The target was a DUF192 domain-containing protein from an Alphaproteobacteria bacterium, and the sequence used may represent a single domain of it. Its binding site was made mostly of loops, together with a helical stretch and a few strand residues.

Target sequence: MMKLMLPLYLVFAGCGEAADAPQTLPERVVQVGTTQVTAQTADDTDERAKGLMFVKRMPADEGMLFVWPEAEERSFWMRNTFIPLDLLYVSRGKVVSIIEGAKPHDETGLPSGKPADMVLEMNAGWVKAHGIRIGDTVTLK

The starting design was a helical minibinder of 65 residues: SPKELIKKIKDMIKHEGDLTEEEREQFREQLELIETTSGRTIEDFEKLLEKLLEQMEEVVEANAQ

This is the structural model for those sequences.
């Protein structure tokens, strides 16, 4: 006798996608300094927790934007993440911290060191290729 | 911390007398799913683990009545 509707967080796995496959999220255009990219946007707990896990290739001008309602210190790791990434920690429309070349599968914490309300992840090397710096503006289009 | 939450969840699954074997298996599967498909942000990973723990506690409480 099980009135148990076990629930629901299996739901993030039940949307017709395999649990160990990349997720597909709505895209937004993000401008960082003078460079525009297209980013899938993760704006809830399940989406942010999965992130770019299981992605095997990502176009050079595409990434993922993580969004929270408030700025707090954030910490990422590269669990089940197959491609190397650059991470931009953003607070109130400005880049406040950058981690370049986060290593696939590395579960060492990647802290923001400062409060952030968004994080943009791009392929490793993107920051250097575009001369991105702390203080650059980040605008959603 | 995620390590502490995972340890508590695993301990409950193994030792809590007010869980049926079917419930233990379901919670074990949910923990595995969270561990394998989440964790890009440590904060959101912790929130998912806390939610699982809360659900387990609710089931234990219901079964104990």
């Amino acid at each position: 006798m099980m009135k148990l509707m076990l629930p629901l967080y299996l739901v993030f796995a039940g949307c017709g996608e395999a649990a160990d496959a990349p997720q597909t999220l709505p895209e937004r255009v993000v401008q960082v300094g003078t460079t525009q990219v297209t980013a899938q946007t993760a704006d809830d707990t399940d989406e942010r927790a999965k992130g770019l896990m299981f992605v095997k290739r990502m176009p050079a001008d595409e990434g993922m934007l993580f969004v929270w309602p408030e700025a707090e210190e954030r910490s990422f790791w590269m669990r089940n993440t197959f491609i190397p990434l650059d991470l931009l920690y953003v607070s109130r429309g400005k880049v406040v911290s950058i981690i370049e070349g986060a290593k696939p599968h590395d579960e060492t914490g990647l802290p923001s060191g400062k409060p952030a309300d968004m994080v943009l992840e791009m392929n490793a090397g993107w920051v250097k290729a575009h001369g991105i710096r702390i203080g650059d503006t980040v605008t959603l289009k | 911390s995620p390590k502490e939450l995972i340890k508590k969840i695993k301990d409950m699954i193994k030792h809590e007398g007010d869980l049926t074997e079917e419930e233990r298996e379901q919670f074990r599967e949910q923990l595995e799913l969270i561990e394998t498909t989440s964790g890009r942000t440590i904060e959101d990973f912790e929130k998912l683990l806390e939610k699982l723990l809360e659900q387990m506690e609710e089931v234990v409480e219901a079964n104990a009545q």

None of these binders was made or tested, so every structure, contact and effect on binding described here is a computed prediction. A script chose the changes, and each mutant was built from and compared with the parent sequence, meaning the best design up to that point.

The first mutant combined p.Gln26Val, p.Thr36Ile and p.Thr37Ala in the binder's second helix. Gln26 had grazed target Leu6, Thr36 had made a backbone hydrogen bond to target Asn80, and Thr37 had rested against target Ala19. The mutant was predicted to bind more weakly and was set aside. Ile36 kept the backbone bond and met target Ala19 and Asp20, Ala37 lay against target Phe12 and Ala19, and Val26 brushed target Leu8. These contacts did not explain the decline.

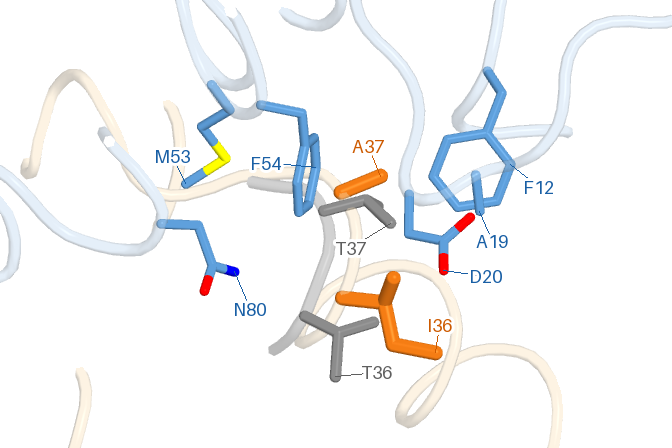
Binder changes p.Thr37Ala and p.Thr36Ile near target Phe12, Ala19, Asp20 and Asn80, with old side chains gray, new ones orange and target residues blue. Here and below, any dashes link polar atoms that lie close in one sampled model; a bond that most other predictions lack is treated as absent in the text.

In the same helix, p.Glu23Ala replaced a glutamate that had no lasting contact with the target. Predicted affinity was essentially unchanged, and the parent sequence stayed. The alanine made no stable contact either, suggesting that this position contributed little to the interface.

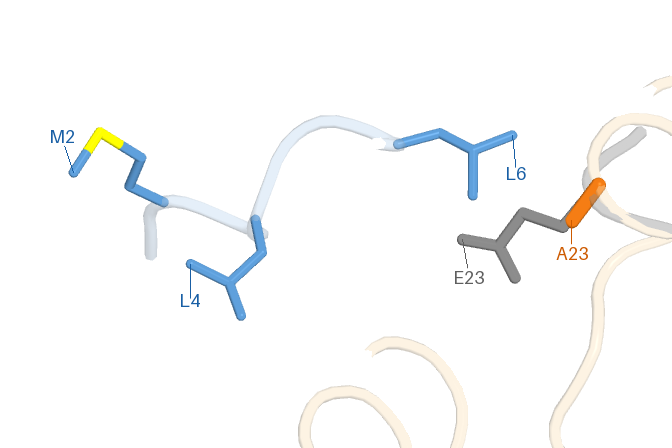
The binder's p.Glu23Ala change, with target Met2, Leu4 and Leu6.

Next, p.Thr36Ile was joined by p.Ser38Phe, in the loop between the second and third helices, and p.Gln55Val, in the third helix. Thr36 had bonded to target Asn80, Ser38 had sat against target Ala49, and Gln55 had skimmed target Pro7 and Leu8. Together, the changes were expected to reduce affinity, and none was kept. Phe38 reached target Asp46, Ala49 and Lys50, but binder Leu33 lost target Phe12 and binder Phe45 lost target Arg79. Those losses may have outweighed the gains, though no single change could be blamed.

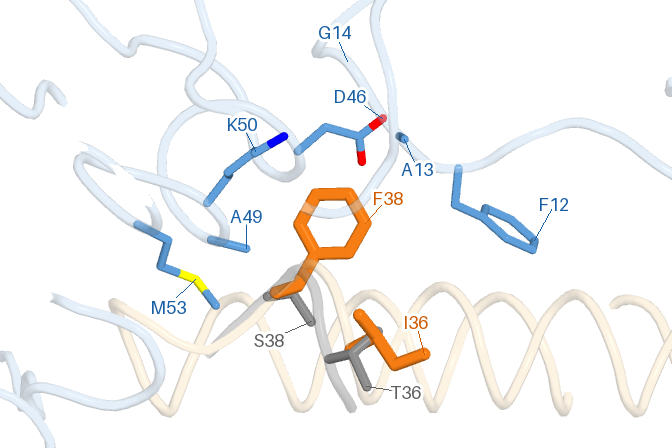
Binder changes p.Ser38Phe and p.Thr36Ile, with target Phe12, Asp46, Ala49 and Lys50.

Another mutant carried p.Leu33Tyr and p.Thr37Ala in the second helix and p.Thr41Ser in the loop. Leu33 had touched target Phe12, Thr37 target Ala19, and Thr41 target Arg48, Phe66, Trp68 and Phe76. This design was predicted to bind more tightly and became the parent sequence. Tyr33 met target Ala13 and Ala19, while Ala37 also lay against Ala19. Ser41 stayed beside target Arg48 and Phe76 and gained a backbone-to-backbone hydrogen bond with that arginine. Removing threonine's methyl group may have let the loop settle closer, although its effect was not separated from the other changes.

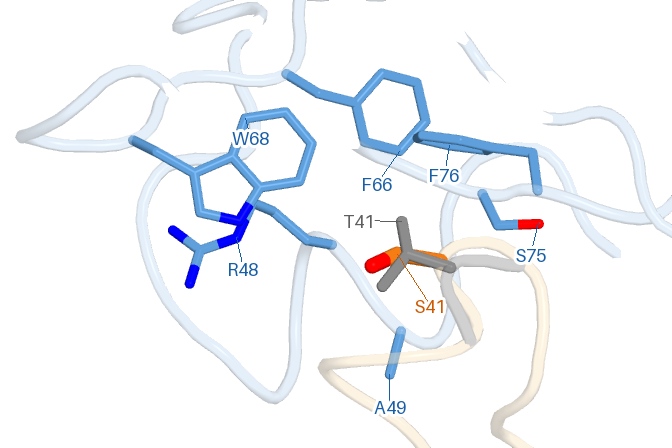
The binder's p.Thr41Ser change among target Arg48, Phe66, Trp68 and Phe76.

Three binder glutamates were then replaced through p.Glu23Arg, p.Glu35Asp and p.Glu43Tyr. Glu23 had grazed target Lys3, and the backbone of Glu35 had bonded to target Arg79. Glu43, in the third helix, had formed a salt bridge with target Arg74 and a hydrogen bond to target Trp68, despite lying near the like charge of target Glu72. Predicted binding was far weaker, and the mutant was dropped. Asp35 gained a salt bridge to target Arg79, and Tyr43 contacted target Trp68 and Glu72. A neutral tyrosine could not replace the charge pairing with target Arg74, which was one plausible cost.

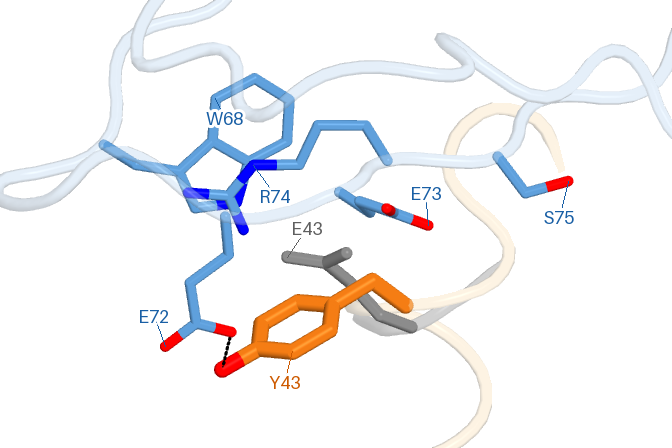
The binder's p.Glu43Tyr change beside target Trp68, Glu72 and Arg74.

The changes p.Tyr33Leu and p.Ala37Thr restored two starting residues, accompanied by p.Thr36Ile. Tyr33, Thr36 and Ala37 had all touched target Ala19, with Tyr33 also reaching target Ala13 and Thr36 target Asp20. The combination was expected to reduce affinity, so the parent sequence stood. Leu33 moved to target Val11, Ile36 retained only its backbone bond to target Asn80, and Thr37 remained on target Ala19. Thinner packing around that alanine may have contributed.

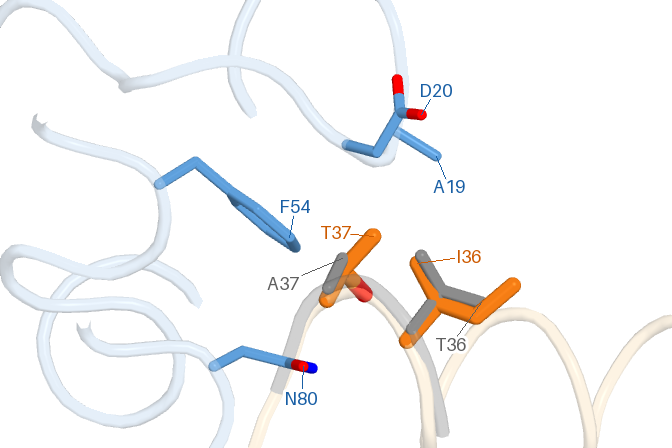
Binder changes p.Thr36Ile and p.Ala37Thr near target Ala19, Asp20 and Asn80.

The next mutant brought together p.Ala37Gly, p.Ser41Asp and p.Ile42Gln. Ala37 had touched target Ala19, Ser41 had bonded to the backbone of target Arg48, and Ile42, at the start of the third helix, had nestled against target Ser75, Phe76 and Trp77. It was predicted to bind much more weakly and was discarded. Gly37 made only glancing contacts, Asp41 lacked the bond to target Arg48, and Gln42 added a hydrogen bond to target Ser75 but lost target Phe76. Charged or strongly polar groups were perhaps a poor match for this aromatic patch.

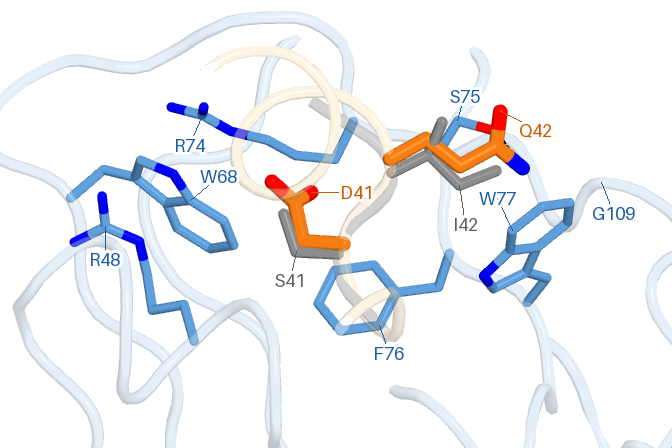
Binder changes p.Ile42Gln and p.Ser41Asp, with target Arg48, Ser75, Phe76 and Trp77.

A more conservative substitution, p.Ile42Val, came with p.Gln26Leu and p.Lys51Tyr. Ile42 had covered target Ser75 through Trp77, Gln26 had brushed target Leu4 and Leu6, and Lys51, in the third helix, had leaned on target Tyr9 and hydrogen-bonded to it. Affinity was expected to fall, and the changes were not retained. Val42 preserved the isoleucine's contacts, but Leu26 had no stable partner and Tyr51 only skimmed target Met5 and Leu6. Losing target Tyr9 was a possible cause, as was valine's smaller bulk.

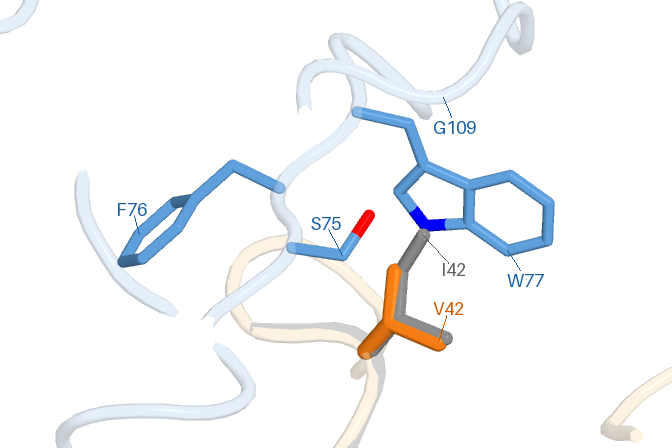
The binder's p.Ile42Val change against target Ser75, Phe76 and Trp77.

On its own, p.Gln26Val replaced the glutamine lying at the fringe of target Leu4 and Leu6. The mutant was predicted to bind about as tightly as the parent sequence, which stayed in place. Val26 grazed target Leu8, and binder Tyr33 and Ile34 picked up target Phe12 without evident benefit. Position 26 appeared to be peripheral.

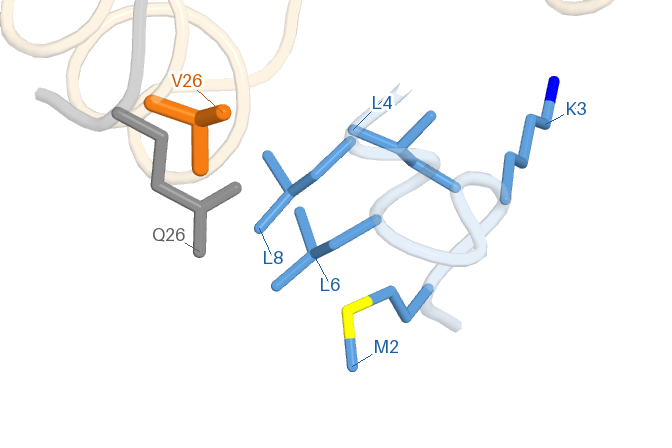
The binder's p.Gln26Val change near target Leu4, Leu6 and Leu8.

Then came p.Glu22Lys, p.Glu35Leu and p.Arg40Phe. Glu22 had no regular partner, and Glu35 had bonded through its backbone to target Arg79. Arg40, in the binder's loop, had paired its backbone with target Ala49 and Trp77 and lain along target Lys50, Gly51, Met53 and Phe76. It had also made a hydrogen bond to target Thr81 and a salt bridge with target Glu121. The changes were expected to reduce affinity sharply and were rejected. No reliable bound arrangement emerged, so new contacts could not be read. Phenylalanine's inability to supply arginine's charge or side-chain hydrogen bonds was a likely factor.

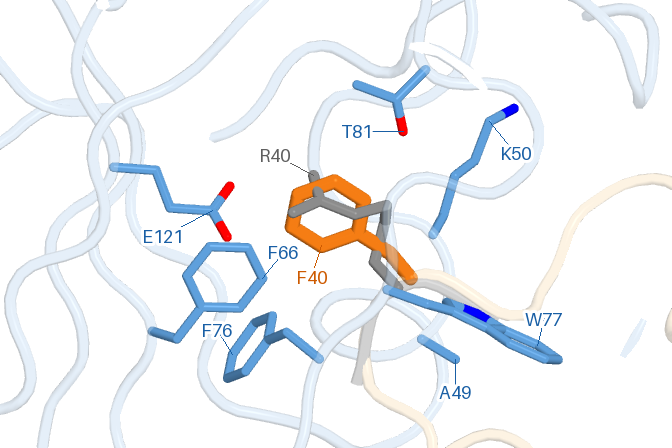
The binder's p.Arg40Phe change, with target Ala49, Trp77, Thr81 and Glu121.

Another combination was p.Gln26Glu, p.Ile34Val and p.Gly39Gln. Gln26 had lightly touched target Leu4 and Leu6, Ile34 had grazed target Arg79, and the backbone of loop residue Gly39 had hydrogen-bonded to target Ala49 and Trp77. Much weaker binding was predicted, leaving the parent sequence unchanged. The binder could not be placed with confidence. Glycine fits tight spaces and adopts backbone angles that other residues resist, so a side chain here may have distorted the loop.

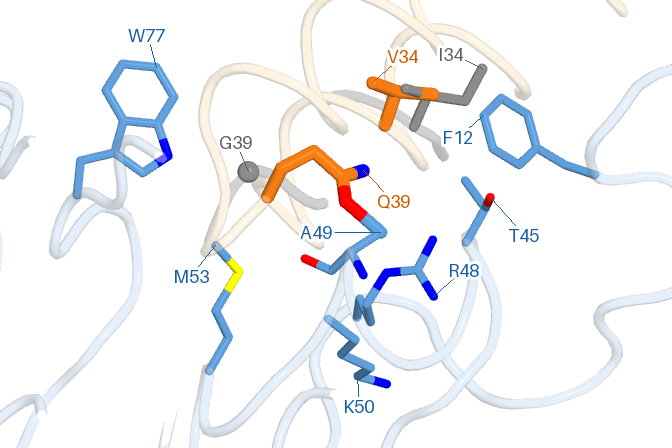
Binder changes p.Gly39Gln and p.Ile34Val, with target Phe12, Ala49 and Trp77.

The changes p.Arg40Ile, p.Ile42Tyr and p.Phe45Gln spanned the loop and the third helix. All three original residues had contacted target Trp77, and Arg40 had also reached target Thr81 and Glu121. This mutant was predicted to bind far more weakly and went no further. Its position on the target was uncertain. Removing the salt bridge while altering the hydrophobic cover over the tryptophan probably disturbed the center of the interface.

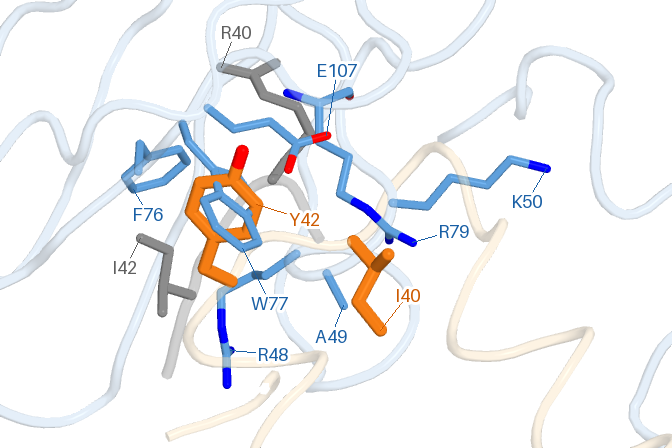
Binder changes p.Arg40Ile and p.Ile42Tyr, overlaid on the parent's pose, with target Ala49, Phe76 and Trp77.

One change fell in each helix with p.Met12Arg, p.Thr36Ile and p.Lys47Glu. Met12 had made no persistent contact, Thr36 had touched target Ala19, Asp20 and Asn80, and Lys47 had held its positive charge near target Arg48. The trio was expected to enhance affinity, and all three entered the parent sequence. Arg12 remained without a partner, Ile36 kept the threonine's contacts, Glu47 settled against target Thr45, and binder Asp44 gained a hydrogen bond to target Trp68. Relief of the repulsion near target Arg48 was a reasonable explanation, especially since p.Thr36Ile had appeared in three mutants with weaker predicted binding, but p.Lys47Glu was never tried alone.

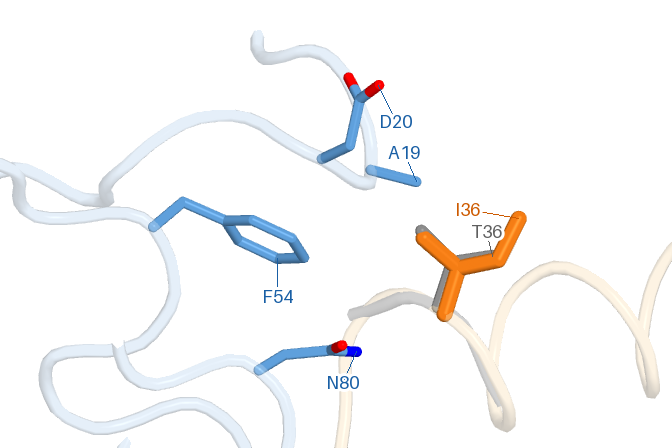
The binder's p.Thr36Ile change beside target Ala19, Asp20, Phe54 and Asn80.

Onto that background went p.Gln30Phe, p.Gly39Val and p.Asp44Gln. Gln30, in the second helix, had rested on target Phe12, and Gly39 had bonded to target Ala49 and Trp77. Asp44, in the third helix, had touched target Thr45 and Ala49, bonded to target Trp68 and formed a salt bridge with target Arg48. Predicted affinity dropped steeply, and the mutant was abandoned. With no trustworthy model of the complex, either crowding at position 39 or the loss of the aspartate's charge remained a plausible cause.

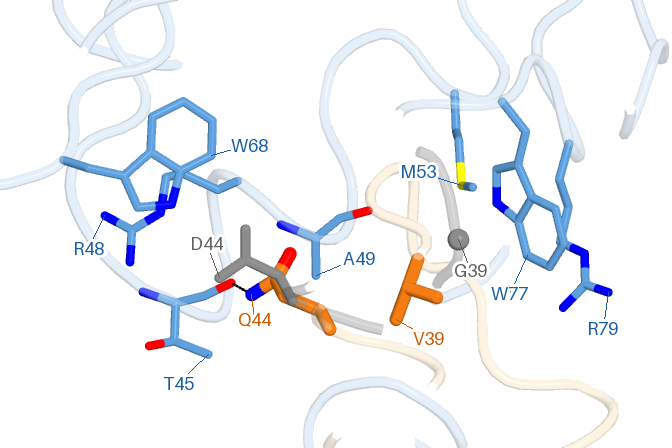
Binder changes p.Asp44Gln and p.Gly39Val, with target Arg48, Ala49, Trp68 and Trp77.

A further mutant held p.Tyr33Phe, p.Arg40Glu and p.Ile42Lys. Tyr33 had lain against target Val11 and Ala19, Arg40 had paired with target Glu121, and Ile42 had covered target Ser75 through Trp77. It was predicted to bind much more weakly and was not carried forward. No dependable binding geometry was found. In the parent's arrangement, Glu40 would presumably have faced another negative charge, while Lys42 would have put a charge where hydrophobic packing had been.

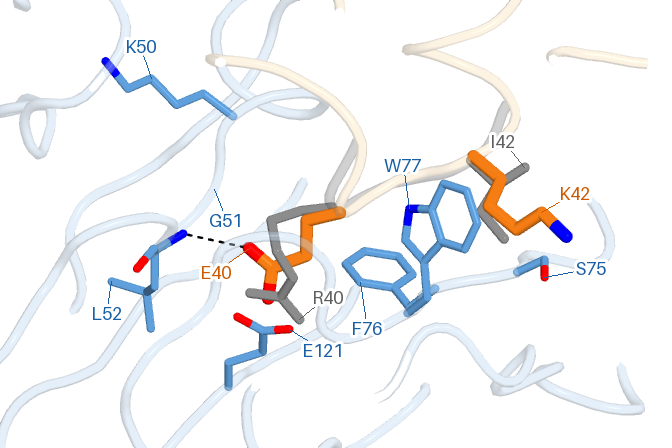
Binder changes p.Arg40Glu and p.Ile42Lys, with target Ser75, Phe76, Trp77 and Glu121.

The loop change p.Ser38Phe was then made by itself, replacing a serine whose backbone had hydrogen-bonded to target Arg79. This mutant was predicted to bind more tightly and took over as the parent sequence. Phe38 spread across target Tyr9, Asp46, Ala49 and Lys50. Binder Glu29 gained target Val11 and binder Gln30 gained target Pro7 and Tyr9, although binder Gln55 lost target Leu10. The ring probably filled space between the target's helix and its N-terminal loop. In the earlier mutant containing Phe38, the ring had not reached target Tyr9, so its benefit may have depended on the surrounding sequence or been masked by accompanying changes.

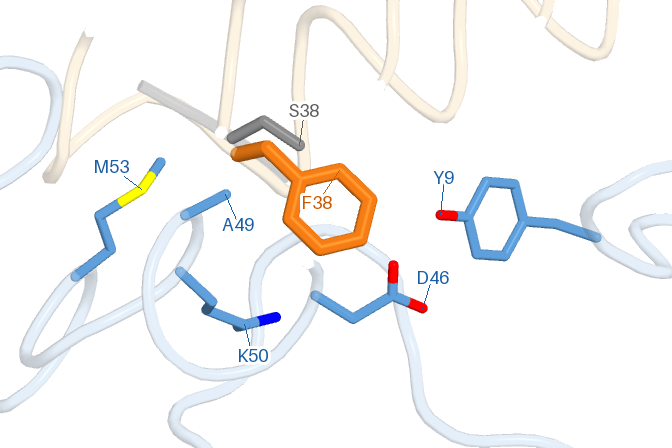
The binder's p.Ser38Phe change among target Tyr9, Asp46, Ala49 and Lys50.

Another single change, p.Arg40Val, replaced the arginine that had run past target Lys50, Gly51, Met53 and Phe76 to target Thr81 and Glu121. It was expected to reduce affinity greatly and was not adopted. The binder no longer had a well-defined place on the target. This mutant isolated the importance of Arg40, and the likely reason applied equally to phenylalanine, isoleucine and glutamate: like valine, none offered a long side chain ending in a positive, hydrogen-bonding group.

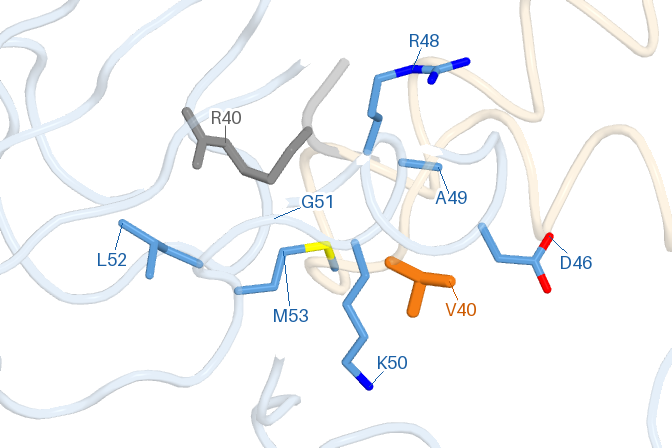
The binder's p.Arg40Val change, overlaid on the parent's pose, with target Ala49, Lys50, Gly51 and Met53.

The best design overall was therefore the one produced by the lone p.Ser38Phe change: SPKELIKKIKDRIKHEGDLTEEEREQFREQLEYIEIAFGRSIEDFEELLEKLLEQMEEVVEANAQ

It carried p.Met12Arg, p.Leu33Tyr, p.Thr36Ile, p.Thr37Ala, p.Ser38Phe, p.Thr41Ser and p.Lys47Glu. Its interface was modelled with confidence, and it was predicted to bind far more tightly than the starting design.

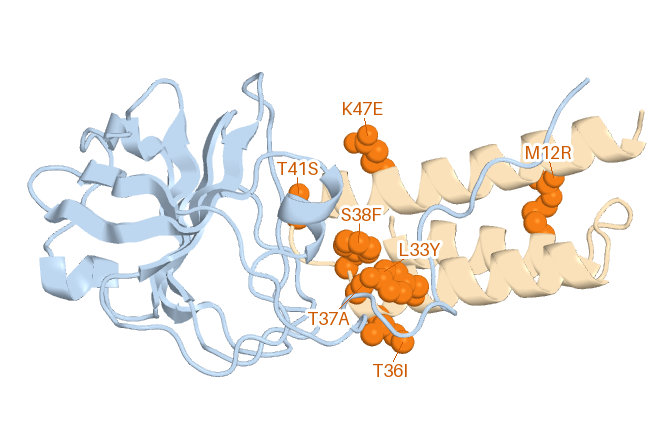
The whole final complex, with the target pale blue, the binder pale orange and side chains that differ from the start as orange spheres.

Against this target, the predictions favored an interface centered on binder positions 38 to 42, with backbone hydrogen bonds to target Arg48, Ala49, Ser75 and Trp77. The clearest evidence supported arginine at 40, reaching target Thr81 and Glu121, and phenylalanine at 38, lying between target Tyr9 and the target's helix. Combined changes pointed less directly to glycine at 39, a small serine at 41, and hydrophobic residues such as Ile42 and Phe45 over target Trp77.

Around that center, the predictions favored acidic binder residues at 43, 44 and 47, on the side facing target Arg74 and Arg48, and the pairing of binder Tyr33 and Ala37 against target Ala19. Binder positions 23 and 26 offered little when changed alone. The changes to avoid, judging by predicted binding, were replacing Arg40, adding a side chain at 39, making position 42 polar or charged, and removing the acids that paired with the target's arginines.